# Supplementary Note: Sequential Redesign of a Minibinder against a DUF2846 Domain-Containing Protein

The target is a DUF2846 domain-containing protein from Gammaproteobacteria.

Target sequence: MWNSRLSKGALLAVLALALAACSSSRINHRHPLLQKSAQAAPPPARVYFIRPRTERYMGPADNRLRVEADRFPLMKLAKGEYTLIPMVPGEVWITVTNLTAWGPRNLMKEMTRSTRFRFRSGETYYLVFEPVDGEFRGVYFRVRPVDAFEARELVPYARPVGLARRAPLPGALR

Starting binder sequence: NALDKYGPLGVMILKLMDAQGAPAEDKELAEEFFMYSAKEKRGEELTPEEKARKEEIREYFNKKLD

All structures and binding outcomes described here are computed predictions resting on a modelled interface, not measurements.

## 1. Leu16 to Ile, Phe33 to Tyr, Phe34 to Lys and Glu59 to Phe

The first candidate carried these four replacements in the starting binder, and its predicted affinity was much lower. The starting design remained the running best.

In that design, Leu16 on helix 2 rested against the target's Leu15. On helix 3, Phe33 covered the target's Arg71 and Phe72, while Phe34 also lay on Phe72. Glu59, on helix 4, only brushed the target's Arg66. With the replacements in place, the model no longer settled on a reliable arrangement of the two chains, so no new contacts can be described. Lys34 may have contributed, since it put a charged side chain where an aromatic one had met Phe72, but the four changes were not separated.

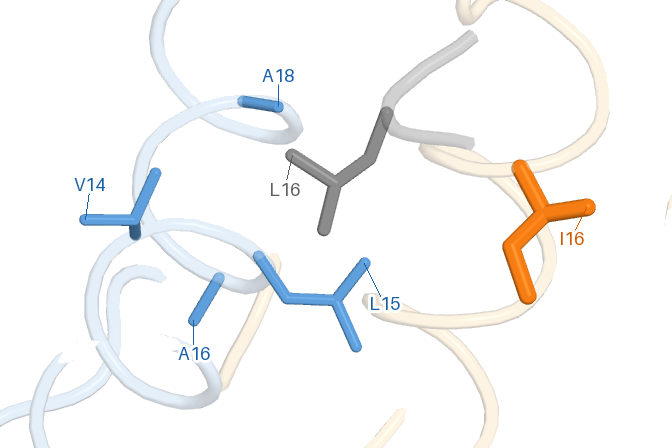
Close-up of Leu16 to Ile, laid onto the earlier design's pose, with the old side chain in gray, the new one in orange and the target's Val14, Leu15, Ala16 and Ala18 in blue. These views use one predicted model apiece and draw its polar contacts as dashes; the description keeps to bonds found in a majority of the models.

## 2. Pro8 to Glu, Leu16 to Asp, Phe34 to Leu and Asn62 to Gln

Made from the same starting design, this candidate also had much lower predicted affinity, and the running best did not change.

Pro8, on helix 2, had made only slight contact with the target's Val88. Leu16 packed against Leu15 of the target, and Phe34 against Phe72. Asn62 on helix 4 did more: it lay against the target's Arg66 and Pro73 and hydrogen-bonded to Glu68. None of these contacts could be traced in the candidate, whose placement on the target was uncertain. Asp16 is a plausible contributor, because it brought a negative charge to a spot where a greasy side chain had met another. Gln62 kept the amide group of Asn on a longer side chain, and its separate effect is unknown.

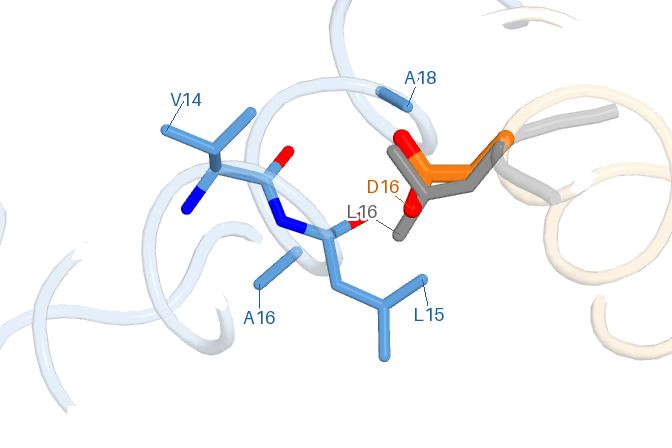
Close-up of Leu16 to Asp, laid onto the earlier design's pose, with the target's Val14, Leu15, Ala16 and Ala18.

## 3. Phe33 to Leu, Leu65 to Gln and Asp66 to Ser

Predicted affinity was much lower for this candidate as well, leaving the starting design as the running best.

The replacements touched both sides of the interface. Phe33 had covered the target's Arg71 and Phe72. Near the end of helix 4, Leu65 packed against the target's Pro73, Met75 and Lys76. Asp66, in the loop that follows, formed a salt bridge with Lys76, and its backbone hydrogen-bonded to the target's Lys8. The model offered no dependable pose in which to look for substitutes. One likely cost was electrostatic: Ser66 has no negative charge with which to pair with Lys76. Gln65 also exchanged a nonpolar side chain for a polar one, so the loss cannot be assigned to a single position.

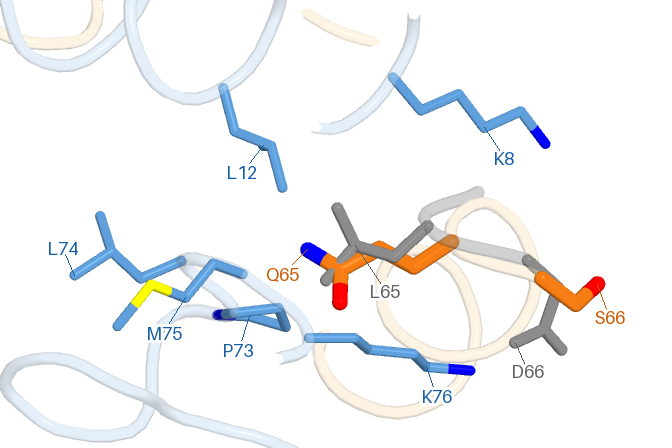
Close-up of Leu65 to Gln and Asp66 to Ser, laid onto the earlier design's pose, with the target's Lys8, Leu12, Pro73, Leu74, Met75 and Lys76.

## 4. Ser37 to Tyr, Lys41 to His and Phe61 to Leu

This candidate had higher predicted affinity than the starting design and became the running best, so all three replacements were carried forward.

Ser37 on helix 3 had barely met the target's Asp70. Tyr37 both packed against Asp70 and hydrogen-bonded to it. One turn further along, Lys41 had formed a salt bridge with the same Asp70; His41 made no lasting contact, so that bridge was gone. On helix 4, Leu61 kept the packing of Phe61 against the target's Phe72 and Pro73.

The binder also shifted on the target. Met12 gained packing against Met87, while Leu16 lost its contact with Leu15. The new Tyr37 contacts may have offset the lost salt bridge, though the replacements were tested only together.

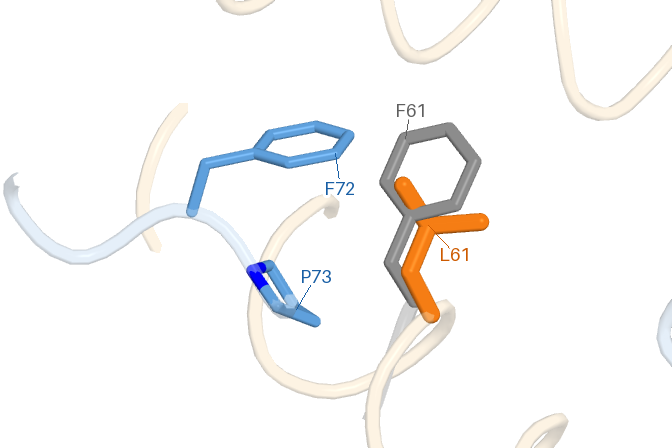
Close-up of Phe61 to Leu, with the target's Phe72 and Pro73.

## 5. Gln20 to Lys, Phe33 to Tyr and Tyr37 to Trp

Measured against the new running best, this candidate had much lower predicted affinity and was not kept.

Here the model did give a readable pose, although a shifted one. Gln20, on helix 2, had lightly touched the target's Trp2, Ala10 and Ala13; Lys20 held no steady contact. Tyr33 still packed against Phe72, as Phe33 had. The clearest change was at position 37, where Tyr had packed against and hydrogen-bonded to the target's Asp70, and Trp did neither. Losing that anchor probably hurt, and it shows that a large aromatic side chain was not in itself enough to hold Asp70. The shift of the whole binder and the two companion replacements keep the cause open.

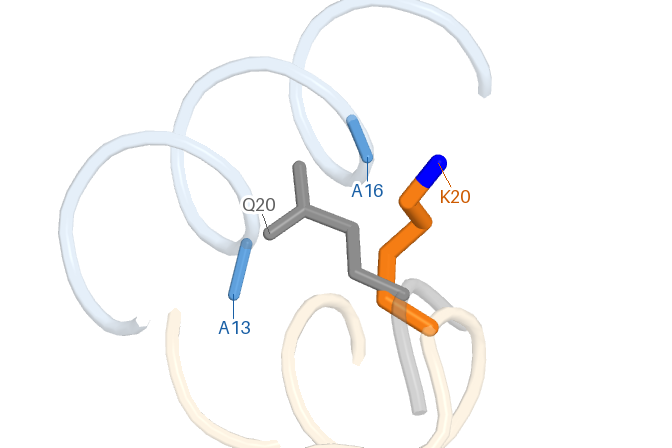
Close-up of Gln20 to Lys, with the old binder laid onto the new pose and the target's Ala13 and Ala16 shown.

## 6. Leu16 to Glu, Arg58 to Pro, Leu65 to Ile and Asp66 to Asn

Predicted affinity fell far below that of the running best, which still carried Tyr37, His41 and Leu61.

Leu16 now lay lightly against the target's Ile85 and Pro86. Arg58, on helix 4, formed a salt bridge with Glu68 and packed against Arg71 and Pro73, despite sitting near the like charge of Arg71. Leu65 packed against Trp2, Pro73, Met75 and Lys76, and Asp66 paired with Lys76. After the replacements, the model could not place the binder with confidence. Pro58 may have been especially costly: it has no positive charge to pair with Glu68, and proline generally disrupts the middle of a helix. Asn66 likewise lacked the charge of Asp66, so more than one loss could have mattered.

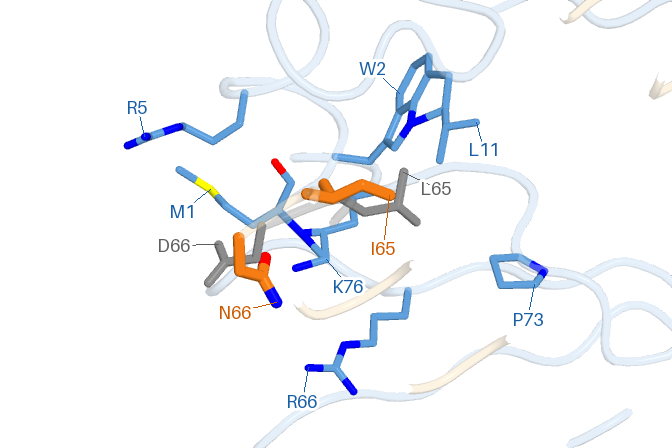
Close-up of Leu65 to Ile and Asp66 to Asn, laid onto the earlier design's pose, with the target's Met1, Trp2, Arg5, Leu11, Arg66, Pro73 and Lys76.

## 7. Met12 to Asn and Asp18 to Ala

With these two replacements on helix 2, predicted affinity was higher, and the candidate became the running best.

Met12 had packed against the target's Met87 and Val88. Asn12 kept both contacts and added a hydrogen bond from its side chain to the backbone of Pro86. Asp18 had no steady contact with the target, and neither did Ala18. The binder moved slightly, and Asn62 gained packing against Arg66.

The added hydrogen bond is a reasonable explanation for the gain, since Asn offers a polar amide that Met lacks. Even so, the effect of Ala18 was not isolated.

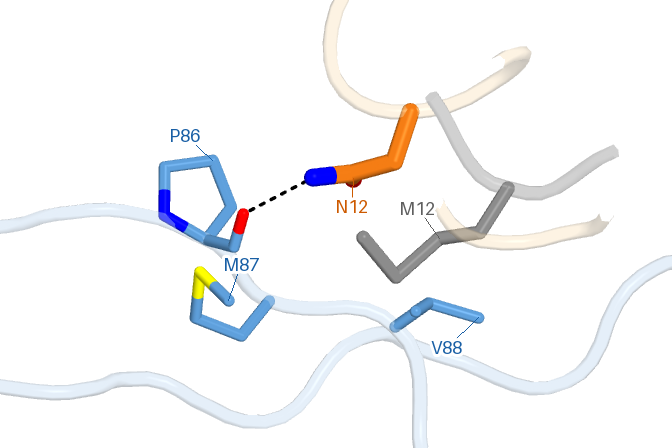
Close-up of Met12 to Asn, with the target's Pro86, Met87 and Val88.

## 8. Asn12 to Ile and Glu31 to Tyr

This candidate's predicted affinity was much lower, and the running best kept Asn12 and Glu31.

Asn12 had been hydrogen-bonded to the backbone of the target's Pro86 while packing against Met87 and Val88. Ile12 is nonpolar and cannot make a side-chain hydrogen bond, which may account for part of the loss. Glu31, on helix 3, had no steady contact with the target, so the contacts give no reason for Tyr31 to help or harm. The resulting complex was not modelled reliably enough to show what either new side chain did.

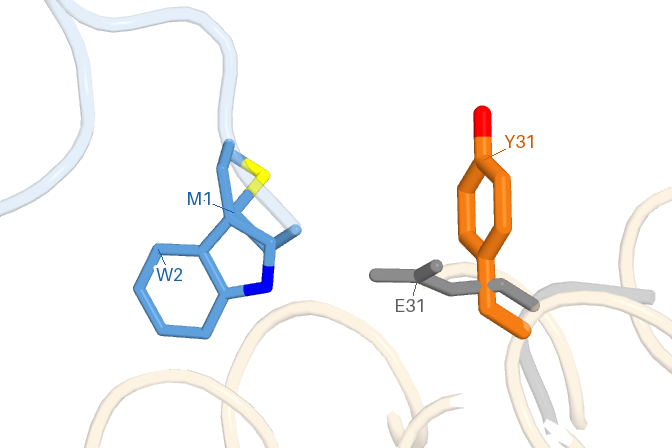
Close-up of Glu31 to Tyr, laid onto the earlier design's pose, with the target's Met1 and Trp2.

## 9. Leu14 to Val, Ala38 to Leu, Asn62 to Lys and Leu65 to Met

Against the running best, this candidate showed much lower predicted affinity and was set aside.

Leu14 on helix 2 and Ala38 on helix 3 had no steady target contacts. The other two positions did. Asn62 packed against the target's Arg66 and Pro73 and hydrogen-bonded to Glu68, while Leu65 lay on Pro73, Met75 and Lys76. Lys62 put a positive charge close to Arg66, a possible source of repulsion, though it was also near the negative Glu68. Met65 remained nonpolar, so a simple loss of greasy character does not explain that replacement. The pose was too uncertain to divide the result among the four.

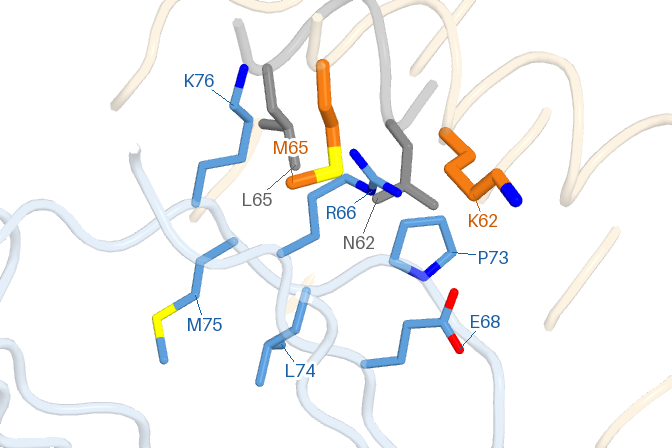
Close-up of Leu65 to Met and Asn62 to Lys, with the target's Arg66, Glu68, Pro73, Leu74, Met75 and Lys76.

## 10. Pro8 to His, Leu14 to Ile, Ala19 to Arg and Tyr37 to Phe

The outcome was again a much lower predicted affinity, and none of these replacements was carried forward.

Pro8 had grazed the target's Val88, and neither Leu14 nor Ala19 had a steady target contact. Tyr37 was the main contact residue of the group, packing against Asp70 and hydrogen-bonding to it. Phe37 retained an aromatic ring but had no hydroxyl group, so it could not replace that side-chain hydrogen bond. This may have weakened the interface, but the model gave no trustworthy pose, and three other changes came with it.

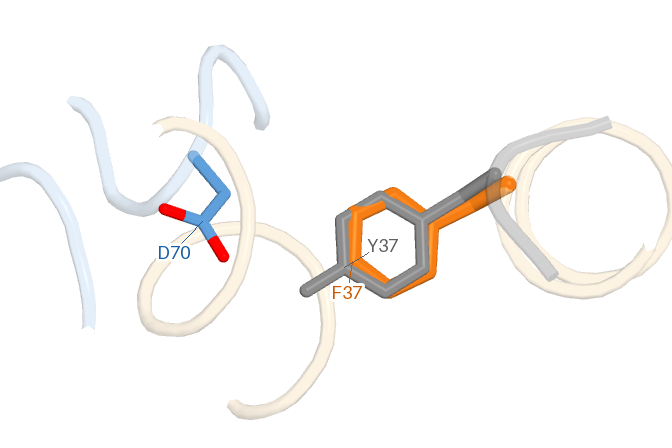
Close-up of Tyr37 to Phe, laid onto the earlier design's pose, with the target's Asp70.

## 11. Val11 to Ile, Leu14 to Ala, Ala30 to Leu and Phe33 to Ala

Predicted affinity was much lower for this candidate, so the running best stood.

Val11 and Leu14, both on helix 2, had made no steady contact with the target. On helix 3, Ala30 and Phe33 both packed against Phe72. The replacements reversed their relative sizes, giving a larger side chain at position 30 and a much smaller one at 33. Ala33 probably left less surface to cover Phe72, while Leu30 may have been too bulky for its place. Without a confident arrangement of the complex, neither idea could be checked.

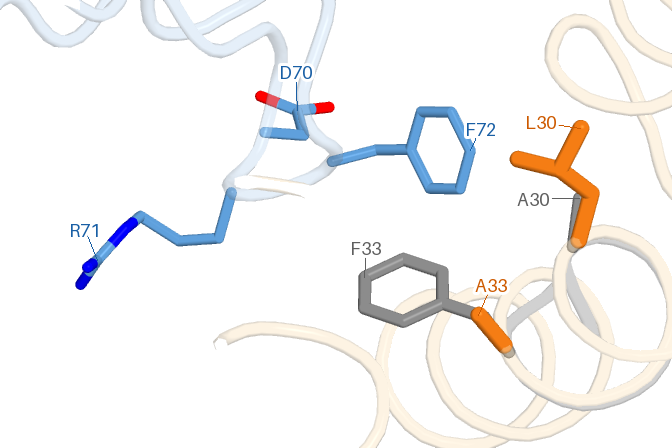
Close-up of Phe33 to Ala and Ala30 to Leu, laid onto the earlier design's pose, with the target's Asp70, Arg71 and Phe72.

## 12. Val11 to Ser, Asn12 to Met, Ala19 to Glu and Tyr37 to Ser

This candidate returned positions 12 and 37 to their starting residues and changed two others. Its predicted affinity was much lower than that of the running best.

Asn12 had contributed a hydrogen bond to the backbone of Pro86 as well as packing against Met87 and Val88. Tyr37 had packed against and hydrogen-bonded to Asp70. Reverting both put these polar contacts at risk together, which may explain some of the loss. Val11 and Ala19 had no steady target contacts, so the interface offers no direct reason for an effect from Ser11 or Glu19. The new pose was not dependable.

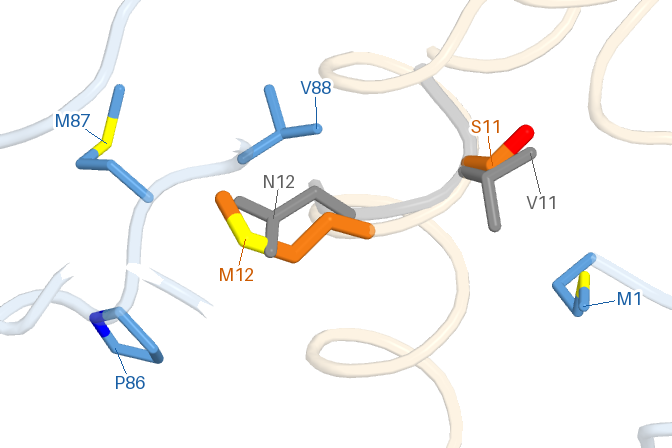
Close-up of Asn12 to Met and Val11 to Ser, laid onto the earlier design's pose, with the target's Met1, Pro86, Met87 and Val88.

## 13. Asn12 to Ser, Ala18 to Met, Phe33 to Lys and Arg58 to Tyr

Predicted affinity dropped far below the running best, which was retained.

Three of the four positions had been in contact with the target. Asn12 met Pro86, Met87 and Val88; Phe33 packed against Phe72; and Arg58 paired with Glu68 while packing against Arg71 and Pro73. Ala18 had no steady contact. Tyr58 could not supply the positive charge that had paired with Glu68, and this was a likely cost. Lys33 also replaced an aromatic side chain with a charged one. Ser12 was still polar, so polarity alone may not satisfy that position, but the combined test cannot settle the point.

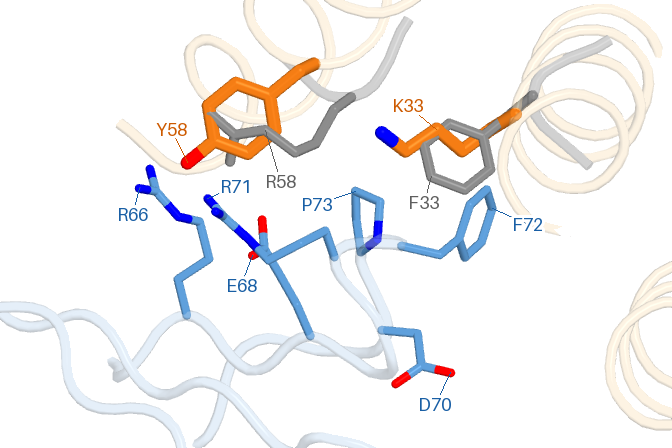
Close-up of Arg58 to Tyr and Phe33 to Lys, laid onto the earlier design's pose, with the target's Arg66, Glu68, Asp70, Arg71, Phe72 and Pro73.

## 14. Ala19 to Leu, Arg58 to Ala and Leu65 to Lys

This candidate too had much lower predicted affinity, and the running best was unchanged.

Ala19 lay away from any steady target contact. On helix 4, Arg58 held its salt bridge with Glu68 and packed against Arg71 and Pro73, while Leu65 packed against Pro73, Met75 and Lys76. Ala58 removed both the charge and most of the side chain. Lys65 placed a positive charge beside the target's positive Lys76, so repulsion there is a reasonable suspicion. The two helix 4 replacements were not tested apart, and the model gave no firm pose.

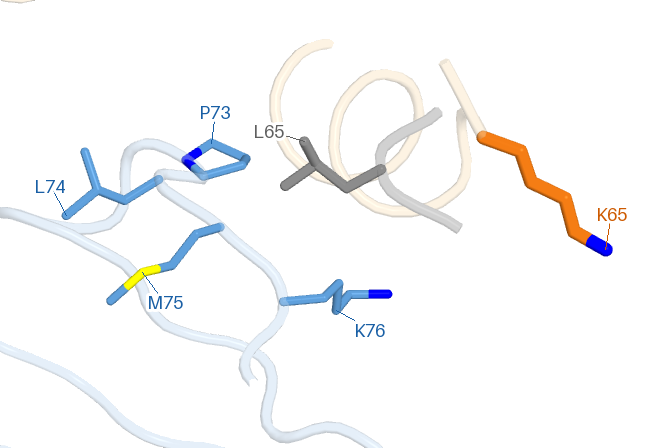
Close-up of Leu65 to Lys, laid onto the earlier design's pose, with the target's Pro73, Leu74, Met75 and Lys76.

## 15. Pro8 to Ile, Asn12 to Gly, Tyr37 to Leu and Arg58 to Leu

Predicted affinity was much lower, and all four original residues stayed in the running best.

Pro8 had only a slight contact with Val88. The remaining three held polar contacts: Asn12 with the backbone of Pro86, Tyr37 with Asp70, and Arg58 with Glu68. Gly12, Leu37 and Leu58 have no side-chain groups able to form those hydrogen bonds or that salt bridge. Their joint loss offers a plausible explanation, although no reliable pose was available and the share of each position is unknown.

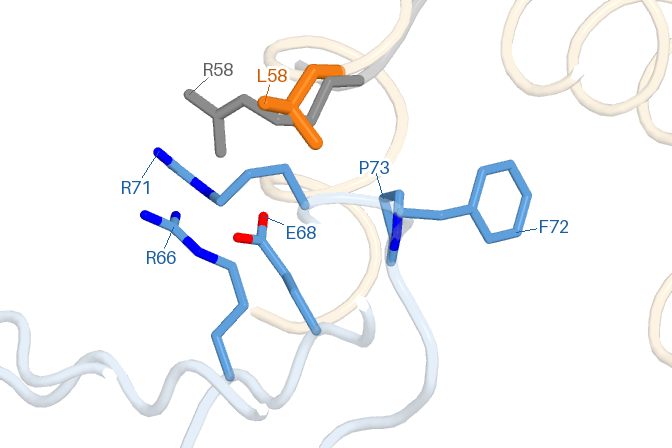
Close-up of Arg58 to Leu, laid onto the earlier design's pose, with the target's Arg66, Glu68, Arg71, Phe72 and Pro73.

## 16. Asp4 to Glu, Ile13 to Met, Glu28 to Ala and Leu29 to His

This candidate had higher predicted affinity and replaced the running best, with all four changes retained.

Ile13, on helix 2, had packed against the target's Phe72. Met13 kept that contact and added packing against Leu74. Its longer nonpolar side chain may have helped it reach both residues. Asp4 on helix 1, and Glu28 and Leu29 on helix 3, had no steady target contacts before or after replacement. Any contribution from Glu4, Ala28 or His29 is therefore not explained by the interface, nor can it be ruled out.

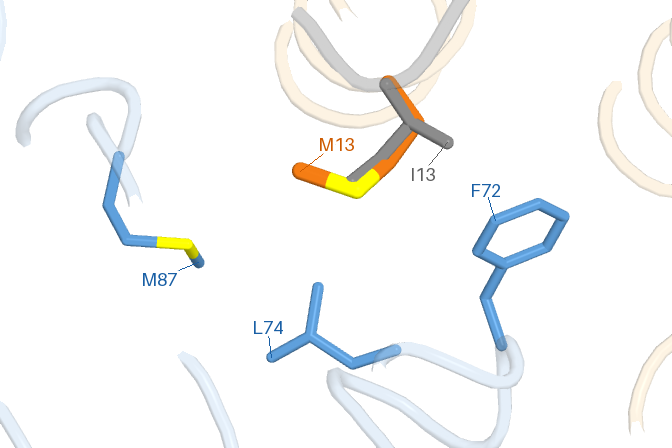
Close-up of Ile13 to Met, with the target's Phe72, Leu74 and Met87.

## Overall best design

The candidate from trial 16 was the overall best, with much higher predicted affinity than the starting design and a confidently modelled interface.

Final binder sequence: NALEKYGPLGVNMLKLMAAQGAPAEDKAHAEEFFMYYAKEHRGEELTPEEKARKEEIREYLNKKLD

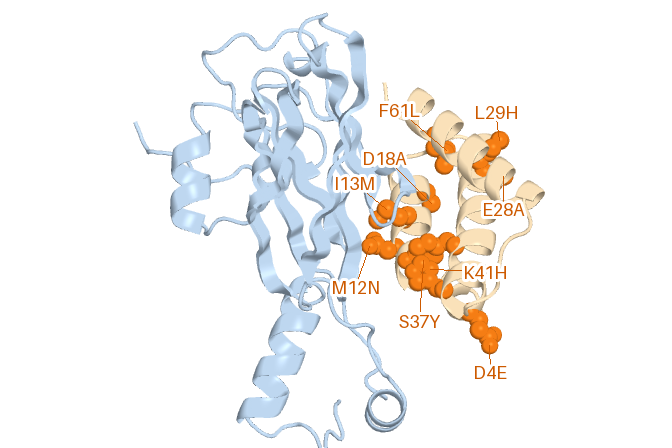
The whole final complex, with the target in pale blue, the binder in pale orange and the side chains that differ from the start shown as orange spheres.

## What this target wants from a binder

The predictions favor a nonpolar center around the target's Phe72, bordered by specific polar contacts. Phe33, Phe34 and Ala30 on helix 3, Met13 on helix 2 and Leu61 on helix 4 all meet Phe72 in the final model. Large aromatic side chains at 33 and 34 and a small one at 30 are the safest choices. Tyr33 could still touch Phe72, but appeared only in candidates that fared poorly. Leu61 shows that an aromatic ring is not needed at every position.

Around this center, the predictions favor Tyr37 for Asp70, Asn12 for the backbone of Pro86 and Val88, and Arg58 for Glu68. Substitutes tried after these residues were in place all coincided with much lower predicted affinity, but always alongside other changes. Asn62, which contacts Arg66, Pro73 and Glu68, and Leu65, which packs against Pro73, Met75 and Lys76, also look best left alone. A negative charge at 66 suits the nearby basic residues: Asp66 pairs with Arg64 in the final model, having paired with Lys76 earlier. At 16, a nonpolar Leu is preferable to an acidic side chain.

The main things to avoid are charge in the nonpolar center, loss of the positive charge at 58, and the assumption that similar size or polarity is enough. Positions without target contact deserve caution too, because their effects cannot be read from the interface.